Interviewer: The target is nucleoside diphosphate kinase: MTIQYTFSMIKPDVIKRNKIGQVNTYLENAGLKIVAQKMKFLTKYEAECFYDEHRARSFFNSLVEYITSGAVVLQVLKGEDAITLNRTIMGATNPAEAKEGTIRKDLGESIEANSIHGSDSENSAKREIKFFFSKSEIIE

The starting binder is a nanobody, numbered sequentially along its chain: QLQLVESGGGLVQAGGSMRLSCAASGTIANYAMGWHRQAPGKQRELVAKIVSQYIIQDDSVKGRFTISRDNTKNTVYLQMNSLKVEDTAVYYCAARSIHTFPRVYWGQGTQVTVSS

The predicted pose of the binder on its target:
Amino acid sequence: MTIQYTFSMIKPDVIKRNKIGQVNTYLENAGLKIVAQKMKFLTKYEAECFYDEHRARSFFNSLVEYITSGAVVLQVLKGEDAITLNRTIMGATNPAEAKEGTIRKDLGESIEANSIHGSDSENSAKREIKFFFSKSEIIE
Amino acid sequence: QLQLVESGGGLVQAGGSMRLSCAASGTIANYAMGWHRQAPGKQRELVAKIVSQYIIQDDSVKGRFTISRDNTKNTVYLQMNSLKVEDTAVYYCAARSIHTFPRVYWGQGTQVTVSS
Repeated sequence: MTIQYTFSMIKPDVIKRNKIGQVNTYLENAGLKIVAQKMKFLTKYEAECFYDEHRARSFFNSLVEYITSGAVVLQVLKGEDAITLNRTIMGATNPAEAKEGTIRKDLGESIEANSIHGSDSENSAKREIKFFFSKSEIIE
Repeated sequence: QLQLVESGGGLVQAGGSMRLSCAASGTIANYAMGWHRQAPGKQRELVAKIVSQYIIQDDSVKGRFTISRDNTKNTVYLQMNSLKVEDTAVYYCAARSIHTFPRVYWGQGTQVTVSS
């Protein structure tokens, strides 16, 4: 049981539907604290660098096009076992397979438009947070 | 201060089942509730945790152990099935408030011994 930080990104499909508040209610009700937050349009370069581990995959170009199709909300979450807890709250990547009570079950539209991104390991959390946030932007 | 008391431990043969209970001195609805275990000479490790409706559990017990809670009785349970000798440990109940900067509250532990 350790207090961790993880990265969270609310995707354009949520913002287009005015559901930012609903997504963050899932997170906060489960005990995750939002300790940094900003809204922006990702450049193509930012999206490509963020998803670089998928560069050779067939879905890479469509993923980059999707995440740059509208604004995103970038955030840092803090809590006990935050990396695993956040991904449990998110649900399965495919919304059709997500469990009841998860963000993706309730709000997800497709594998790409699946509402939210969350870091999958301590290493990815550190990298993803550092990619978008300076230390001065993170509270606590 | 929240007090936690475990019960239900003891001796069981491999392949058997056992249910642990943890009674809390107060309301647990706003707590992350969990079970940890410590085998001789090993570090205490998470077995399973329940936060709101979300469950986190160790891979070694998936499919065999089930955590549940009854908020009206302020009690959390660990149902252990298909027990293995490797499950032999002291099992501890733990609680952490999800709203504050809390310390972890621990029970005294209950011994589970699985014999072949």

All structures and binding effects here are computed predictions, so experiments might show something different.

Would the binder mutant with Ser52Leu and Val104Pro be a stronger or a weaker candidate?

Designer: Weaker, the prediction suggests, so the starting design remains our template, the best design so far. Ser52 in CDR2 has no stable contact with the target, and Val104 in CDR3 only grazes the target's Met1. The mutant cannot be placed reliably on the target, and this pair alone doesn't tell us which change is responsible.

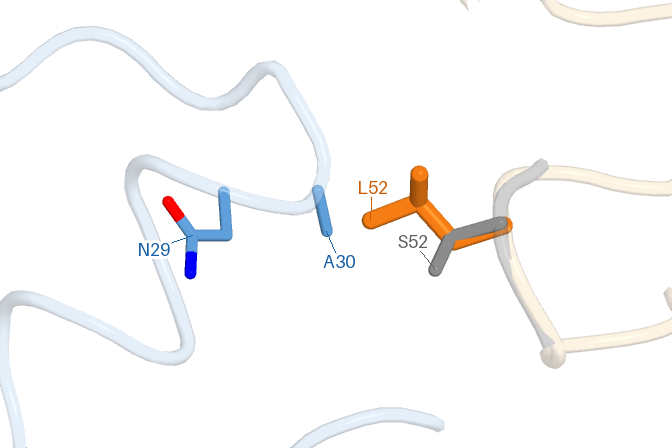
Ser52Leu is overlaid on the template's pose near target Asn29 and Ala30, with the old side chain gray, the new one orange and target residues blue. Here and below, any dashes link polar atoms that lie close in one sampled model; only those that persist from model to model count as bonds in the text.

Interviewer: How would Val104Pro alone change the binder's engagement with the target?

Designer: Predicted engagement is about the same, and the template stays. Proline gives up valine's faint contact with target Met1 at no apparent cost. That points toward Ser52Leu as the trouble in the previous mutant.

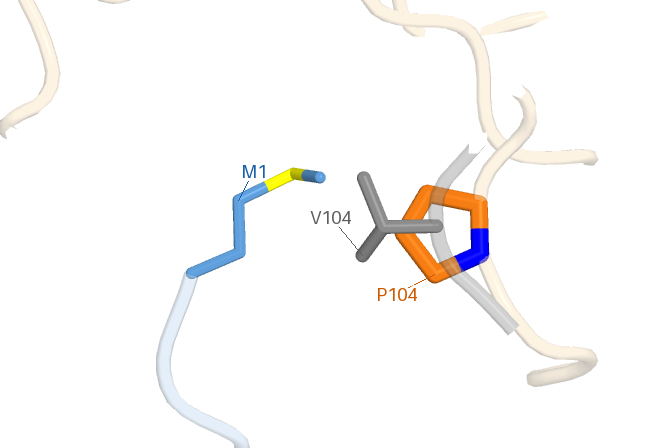
Val104Pro is shown with target Met1.

Interviewer: Would His99Lys help or hurt the binder's grip?

Designer: Binding is expected to hold steady, so the change isn't adopted. Neither histidine nor lysine at this CDR3 position keeps hold of a target residue. Elsewhere, binder Val51 gains contact with target Leu85, while binder Arg96 meets target Ile3 and hydrogen-bonds to the backbone of target Met1. Extra contacts don't necessarily make a better design.

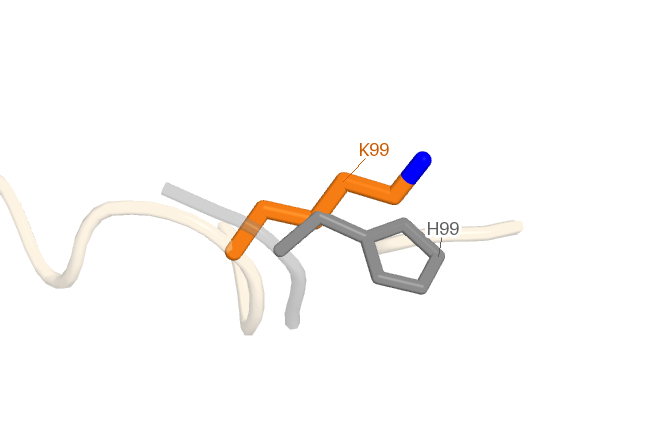
His99Lys is shown with no target residue close enough to draw.

Interviewer: What is the expected outcome of Arg96Gly with Phe101Ile, relative to the template?

Designer: Binding is predicted to be greatly impaired, and both CDR3 changes are dropped. In the template, Arg96 lies against target Glu80 and forms a salt bridge with it, while Phe101 brushes target Lys33 and Lys78. The mutant has no dependable bound arrangement. Glycine removes the positive charge and can loosen the loop, a plausible cause, though the changes aren't separated here.

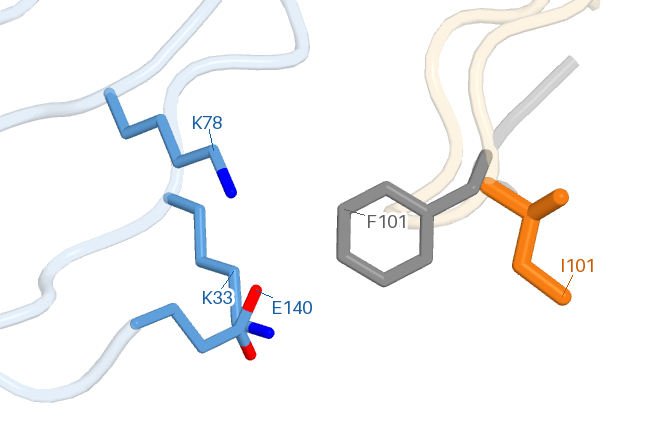
Phe101Ile is overlaid on the template's pose with target Lys33, Lys78 and Glu140.

Interviewer: Is a mutant with Arg96Gln and Phe101Asn expected to keep, gain or lose binding?

Designer: It is expected to lose a great deal, so the template stands. Again, no convincing pose emerges. Glutamine is long and polar, but lacks the charge for a salt bridge with target Glu80, and asparagine replaces the aromatic ring with a small amide. Hydrogen-bonding groups seem unable to make up for what this pair removes.

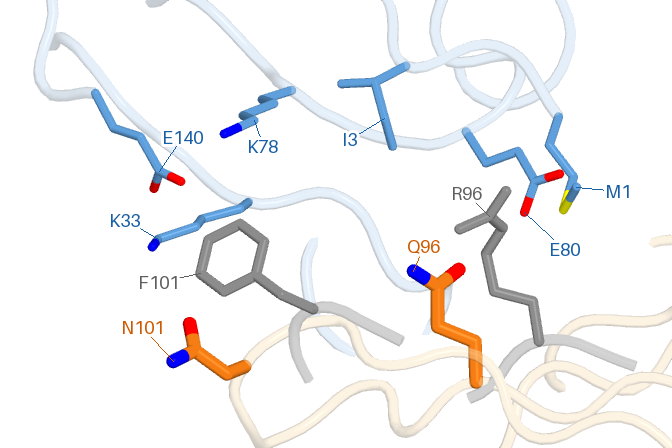
Arg96Gln and Phe101Asn are shown with target Met1, Ile3, Lys33, Lys78, Glu80 and Glu140.

Interviewer: Would Gln53Asp make a stronger or a weaker candidate?

Designer: Much weaker in the prediction, and it isn't kept. Gln53 in CDR2 only skims target Glu100 and Gly101, yet with aspartate the binder's placement becomes uncertain. My inference is that the new negative charge is repelled by target Glu100. Even a lightly engaged position can be sensitive to charge.

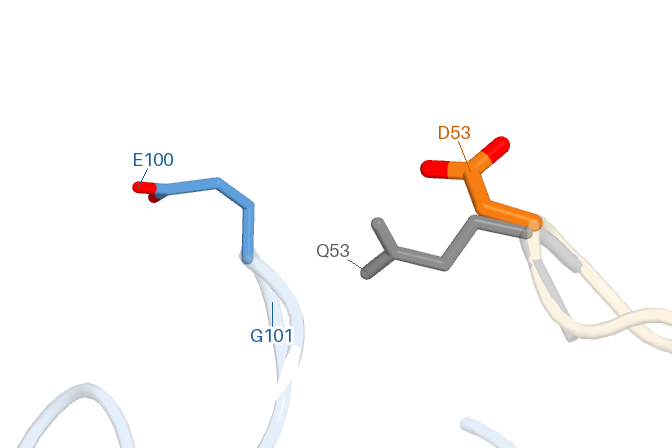
Gln53Asp is overlaid on the template's pose with target Glu100 and Gly101.

Interviewer: How would Ser52Leu by itself affect engagement?

Designer: It sharply weakens predicted engagement, so the template keeps serine. Ser52 has no lasting target contact to lose, and the leucine mutant gives no trustworthy pose, so the contacts don't explain this. Perhaps the bulkier side chain is hard to fit near target Asn29 and Ala30 as this template sits.

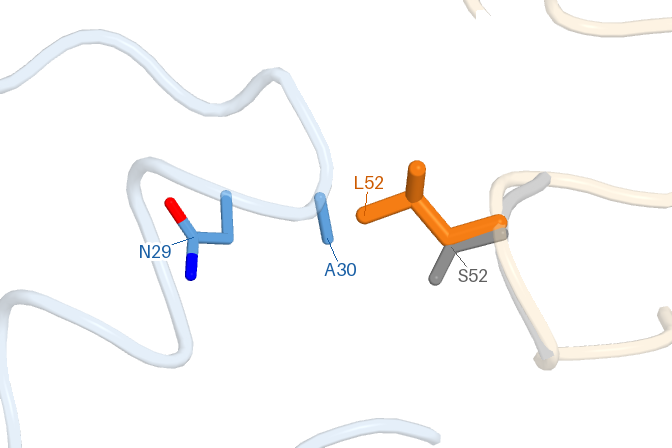
Ser52Leu is overlaid on the template's pose with target Asn29 and Ala30.

Interviewer: Would Met33Arg with Phe101Ser help or hurt the grip?

Designer: Modelled binding holds steady, and the template is unchanged. Position 33 in CDR1 has no persistent target contact with either side chain. Serine loses Phe101's light touch on target Lys33 and Lys78, while binder Val51 picks up target Leu85. The ring looks dispensable here, which suggests that losing Arg96 is the larger problem in the mutants that replace both Arg96 and Phe101.

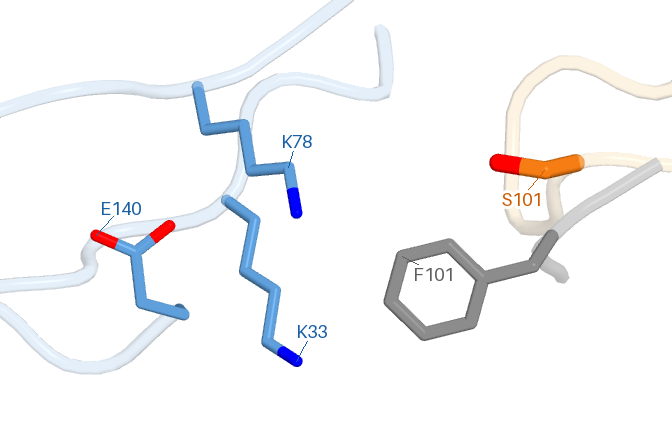
Phe101Ser is shown with target Lys33, Lys78 and Glu140.

Interviewer: What is the expected outcome of His99Lys and Val104Pro together?

Designer: Predicted binding improves, and this mutant becomes the template. Position 99 still has no regular partner, but Pro104 rests against target Met1, which valine only grazes. Binder Arg96 also gains target Ile3, and binder Phe101 settles against target Lys33. Neither change helps alone, so the benefit belongs to the pair. Proline restricts the backbone, and together they may favor a CDR3 shape that fits better.

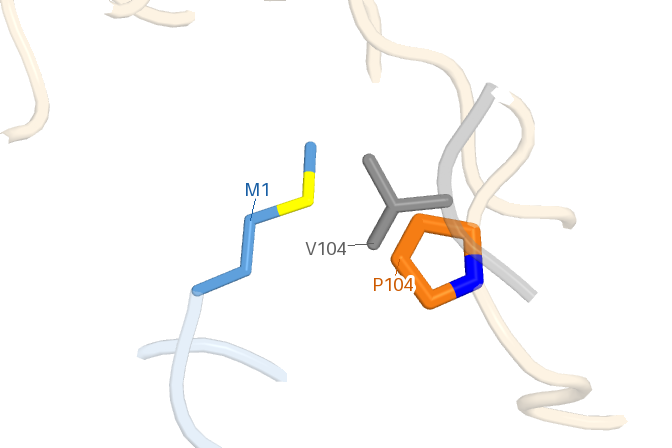
Val104Pro is shown beside target Met1.

Interviewer: Would Tyr54Asp with Ile98Asn keep, gain or lose binding?

Designer: It is predicted to lose heavily, and neither change is kept. Tyr54 in CDR2 lies against target Ala30, Thr88 and Ile89 and hydrogen-bonds to the backbone of target Gly101. Ile98 in CDR3 covers target Gly31. The mutant finds no reliable position, probably because small, strongly polar side chains suit these largely nonpolar contacts poorly. I can't divide the loss between them.

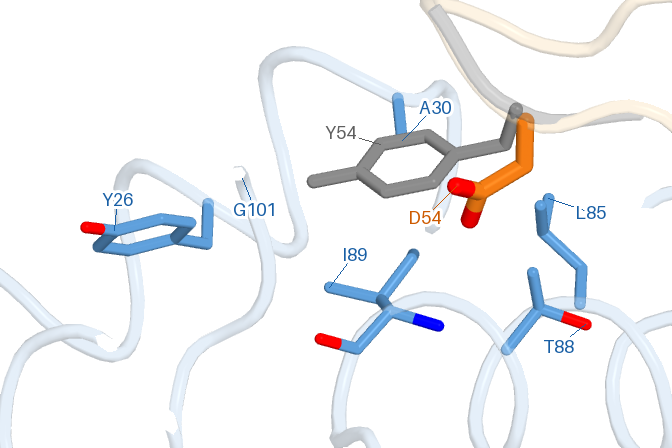
Tyr54Asp is overlaid on the template's pose with target Tyr26, Ala30, Leu85, Thr88, Ile89 and Gly101.

Interviewer: Would Ala95Tyr with Arg96Asn be a stronger or a weaker candidate?

Designer: Far weaker, by prediction, so the template stays. Ala95 in CDR3 has no stable target contact, whereas Arg96 leans on target Ile3 and salt-bridges to target Glu80. How the mutant would sit is unclear. Asparagine cannot supply that charge pairing, and a bulky tyrosine next door may also disturb the base of the loop.

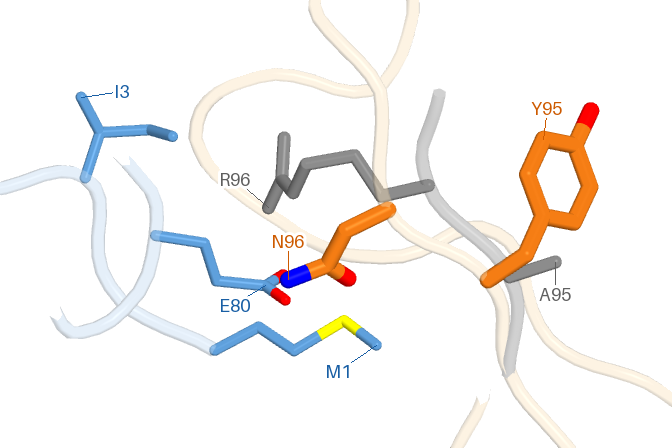
Arg96Asn and Ala95Tyr are overlaid on the template's pose with target Met1, Ile3 and Glu80.

Interviewer: How would Pro102Arg change engagement?

Designer: It strengthens predicted engagement and joins the template. Neither proline nor arginine at this CDR3 position makes a lasting target contact, so the contacts offer no explanation. A freer backbone or the added positive charge might help, but that is conjecture.

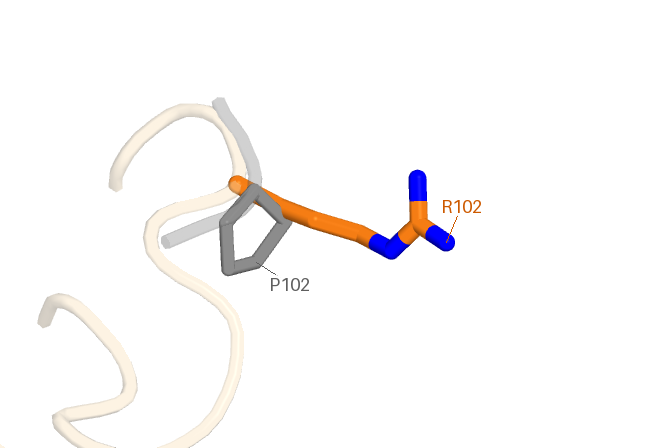
Pro102Arg is shown with no target residue close enough to draw.

Interviewer: Would Ser52Leu with Ser97Arg help or hurt the grip?

Designer: The modelled grip improves, and both changes enter the template. Leu52 nestles against target Asn29 and Ala30, which serine only brushes in the preceding template. Position 97 in CDR3 has no firm target contact before or after. Binder Ile98 shifts from target Gly31 to Ala30, and binder Lys99 reaches target Asn29. Meanwhile, binder Arg96 leaves target Ile3, and binder Gln53 loses a hydrogen bond to the backbone of target Gly101.

The same leucine is harmful in the starting design, so I infer that Arg97, the earlier CDR3 changes, or both allow it to fit.

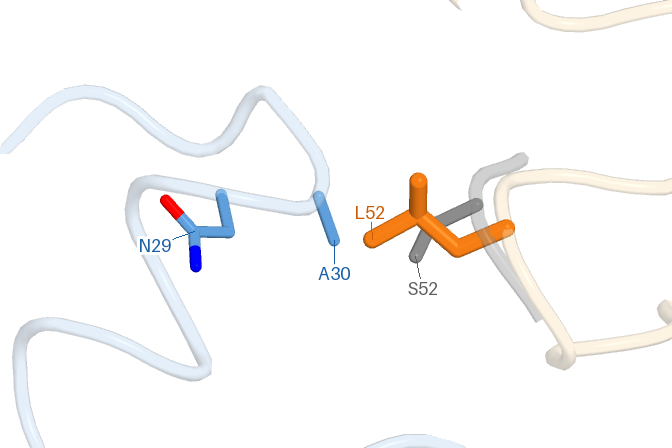
Ser52Leu is shown with target Asn29 and Ala30.

Interviewer: What is the expected outcome of Lys99Tyr with Phe101Tyr?

Designer: Predicted binding is impaired, so neither is adopted. Tyr99 keeps lysine's contact with target Asn29 and adds a hydrogen bond to its backbone. In the template, Phe101 sits against target Ile3, Lys33, Lys78 and Gly79. Tyr101 loses Lys33 from that set but hydrogen-bonds to the backbone of Lys78. The new bonds may not repay the cost of taking hydroxyl groups out of water.

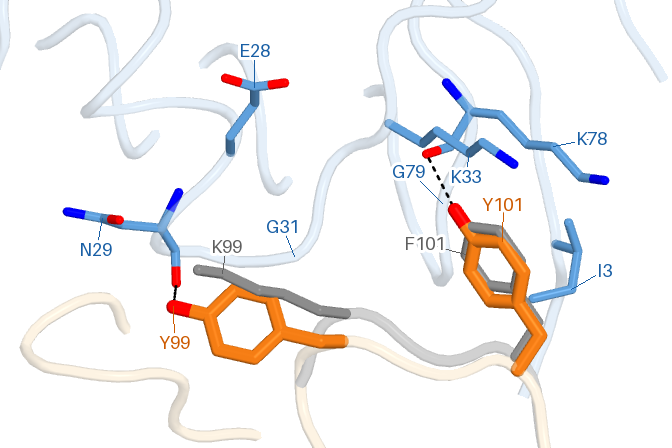
Phe101Tyr and Lys99Tyr are shown with target Ile3, Glu28, Asn29, Gly31, Lys33, Lys78 and Gly79.

Interviewer: Is Leu52Ser expected to keep, gain or lose binding?

Designer: It is expected to lose binding, so leucine stays. Returning to serine removes the packing against target Asn29 and Ala30. Because binder Arg97 remains, this isolates position 52: leucine contributes in this background, probably by filling space that serine cannot reach.

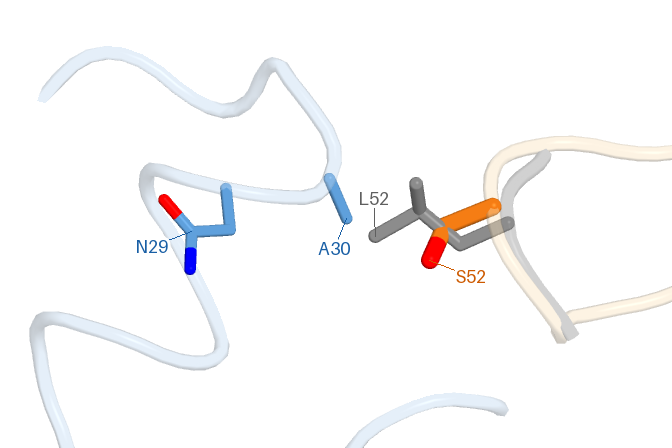
Leu52Ser is shown with target Asn29 and Ala30.

Interviewer: Would Arg96Asn with Phe101Leu be a stronger or a weaker candidate?

Designer: Weaker, as modelled, and the template holds. Asn96 hydrogen-bonds to target Glu80 in place of arginine's salt bridge and packing. Leu101 retains target Ile3 and Lys78 but loses Lys33 and Gly79. Binder Val51 gains target Leu85, apparently without making up the difference. Each replacement seems a partial substitute, and either could account for the decline.

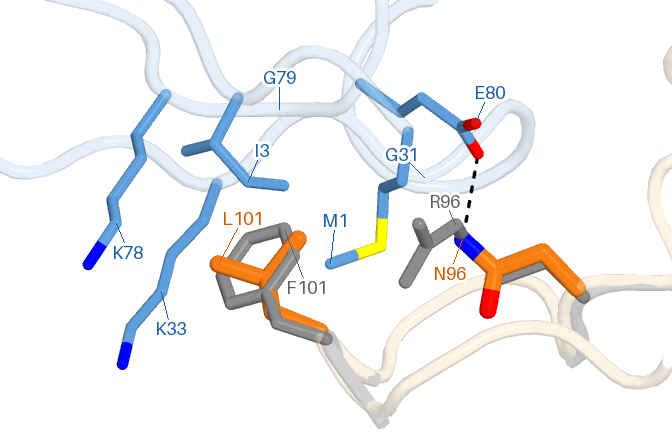
Phe101Leu and Arg96Asn are shown with target Met1, Ile3, Gly31, Lys33, Lys78, Gly79 and Glu80.

Interviewer: How would Lys99Pro affect engagement?

Designer: It weakens predicted engagement, so lysine remains. Lys99 lies along target Asn29, whereas proline only skims target Glu28 and Gly31. Its short ring probably lacks the reach, and it may also constrain the loop unfavorably.

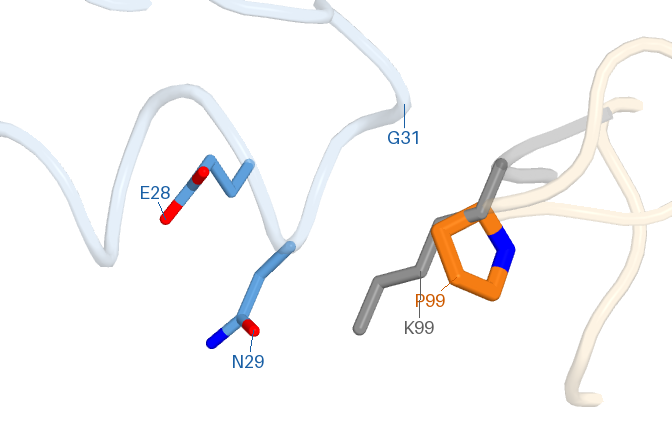
Lys99Pro is shown with target Glu28, Asn29 and Gly31.

Interviewer: Would Tyr54Met with Phe101Trp help or hurt the grip?

Designer: It is predicted to hurt badly, and both changes are discarded. The template's rings at these positions are well engaged, while the mutant has no credible pose. Methionine is hydrophobic, but lacks tyrosine's flat face for target Ala30, Thr88 and Ile89, and has no hydroxyl to offer target Gly101. Tryptophan may be too large for the site around target Ile3 and Lys78. Either change could be responsible.

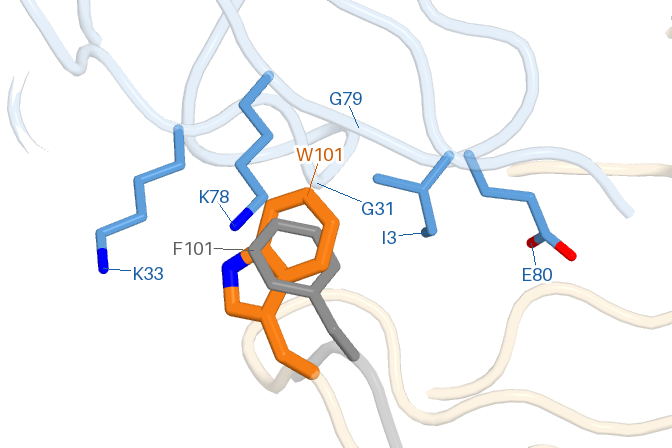
Phe101Trp is shown with target Ile3, Gly31, Lys33, Lys78, Gly79 and Glu80.

Interviewer: Which design is best overall?

Designer: The one carrying Ser52Leu, Ser97Arg, His99Lys, Pro102Arg and Val104Pro. Its predicted binding is far better than the starting design's, with moderate confidence in the modelled interface. Its sequence is: QLQLVESGGGLVQAGGSMRLSCAASGTIANYAMGWHRQAPGKQRELVAKIVLQYIIQDDSVKGRFTISRDNTKNTVYLQMNSLKVEDTAVYYCAARRIKTFRRPYWGQGTQVTVSS

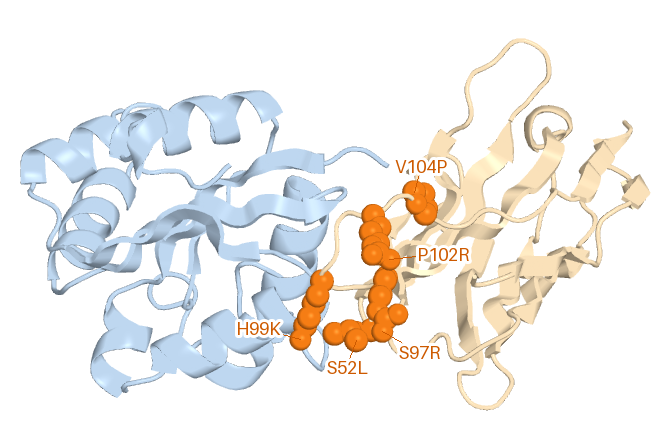
The whole final complex shows the target in pale blue and the binder in pale orange, with side chains that differ from the start as orange spheres.

Interviewer: What does this target want from a binder?

Designer: The predictions favor positive side chains facing the target's acidic Glu80 and Asp81. Binder Lys49 salt-bridges to both, though no mutant probes it, and binder Arg96 pairs with Glu80. They also favor tyrosine at binder position 54, covering target Ala30, Thr88 and Ile89 while bonding to the backbone of target Gly101. Every mutant replacing Arg96 or Tyr54 fares worse, although each carries another change.

Around target Asn29 and Ala30, the favored design uses the nonpolar Val51, Leu52 and Ile98 and the long side chain of Lys99. Its Phe101 fits against target Ile3, Lys33, Lys78 and Gly79, its Ile56 against target Thr84 and Leu85, and its framework Trp106 against target Met1.

In the binder, the predictions discourage aspartate at 53, proline at 99, and trading established packing for extra hydrogen bonds. They also favor judging changes in context: Arg102 helps without a stable contact, Lys99 and Pro104 help as a pair, and Leu52 pays off only alongside an altered CDR3.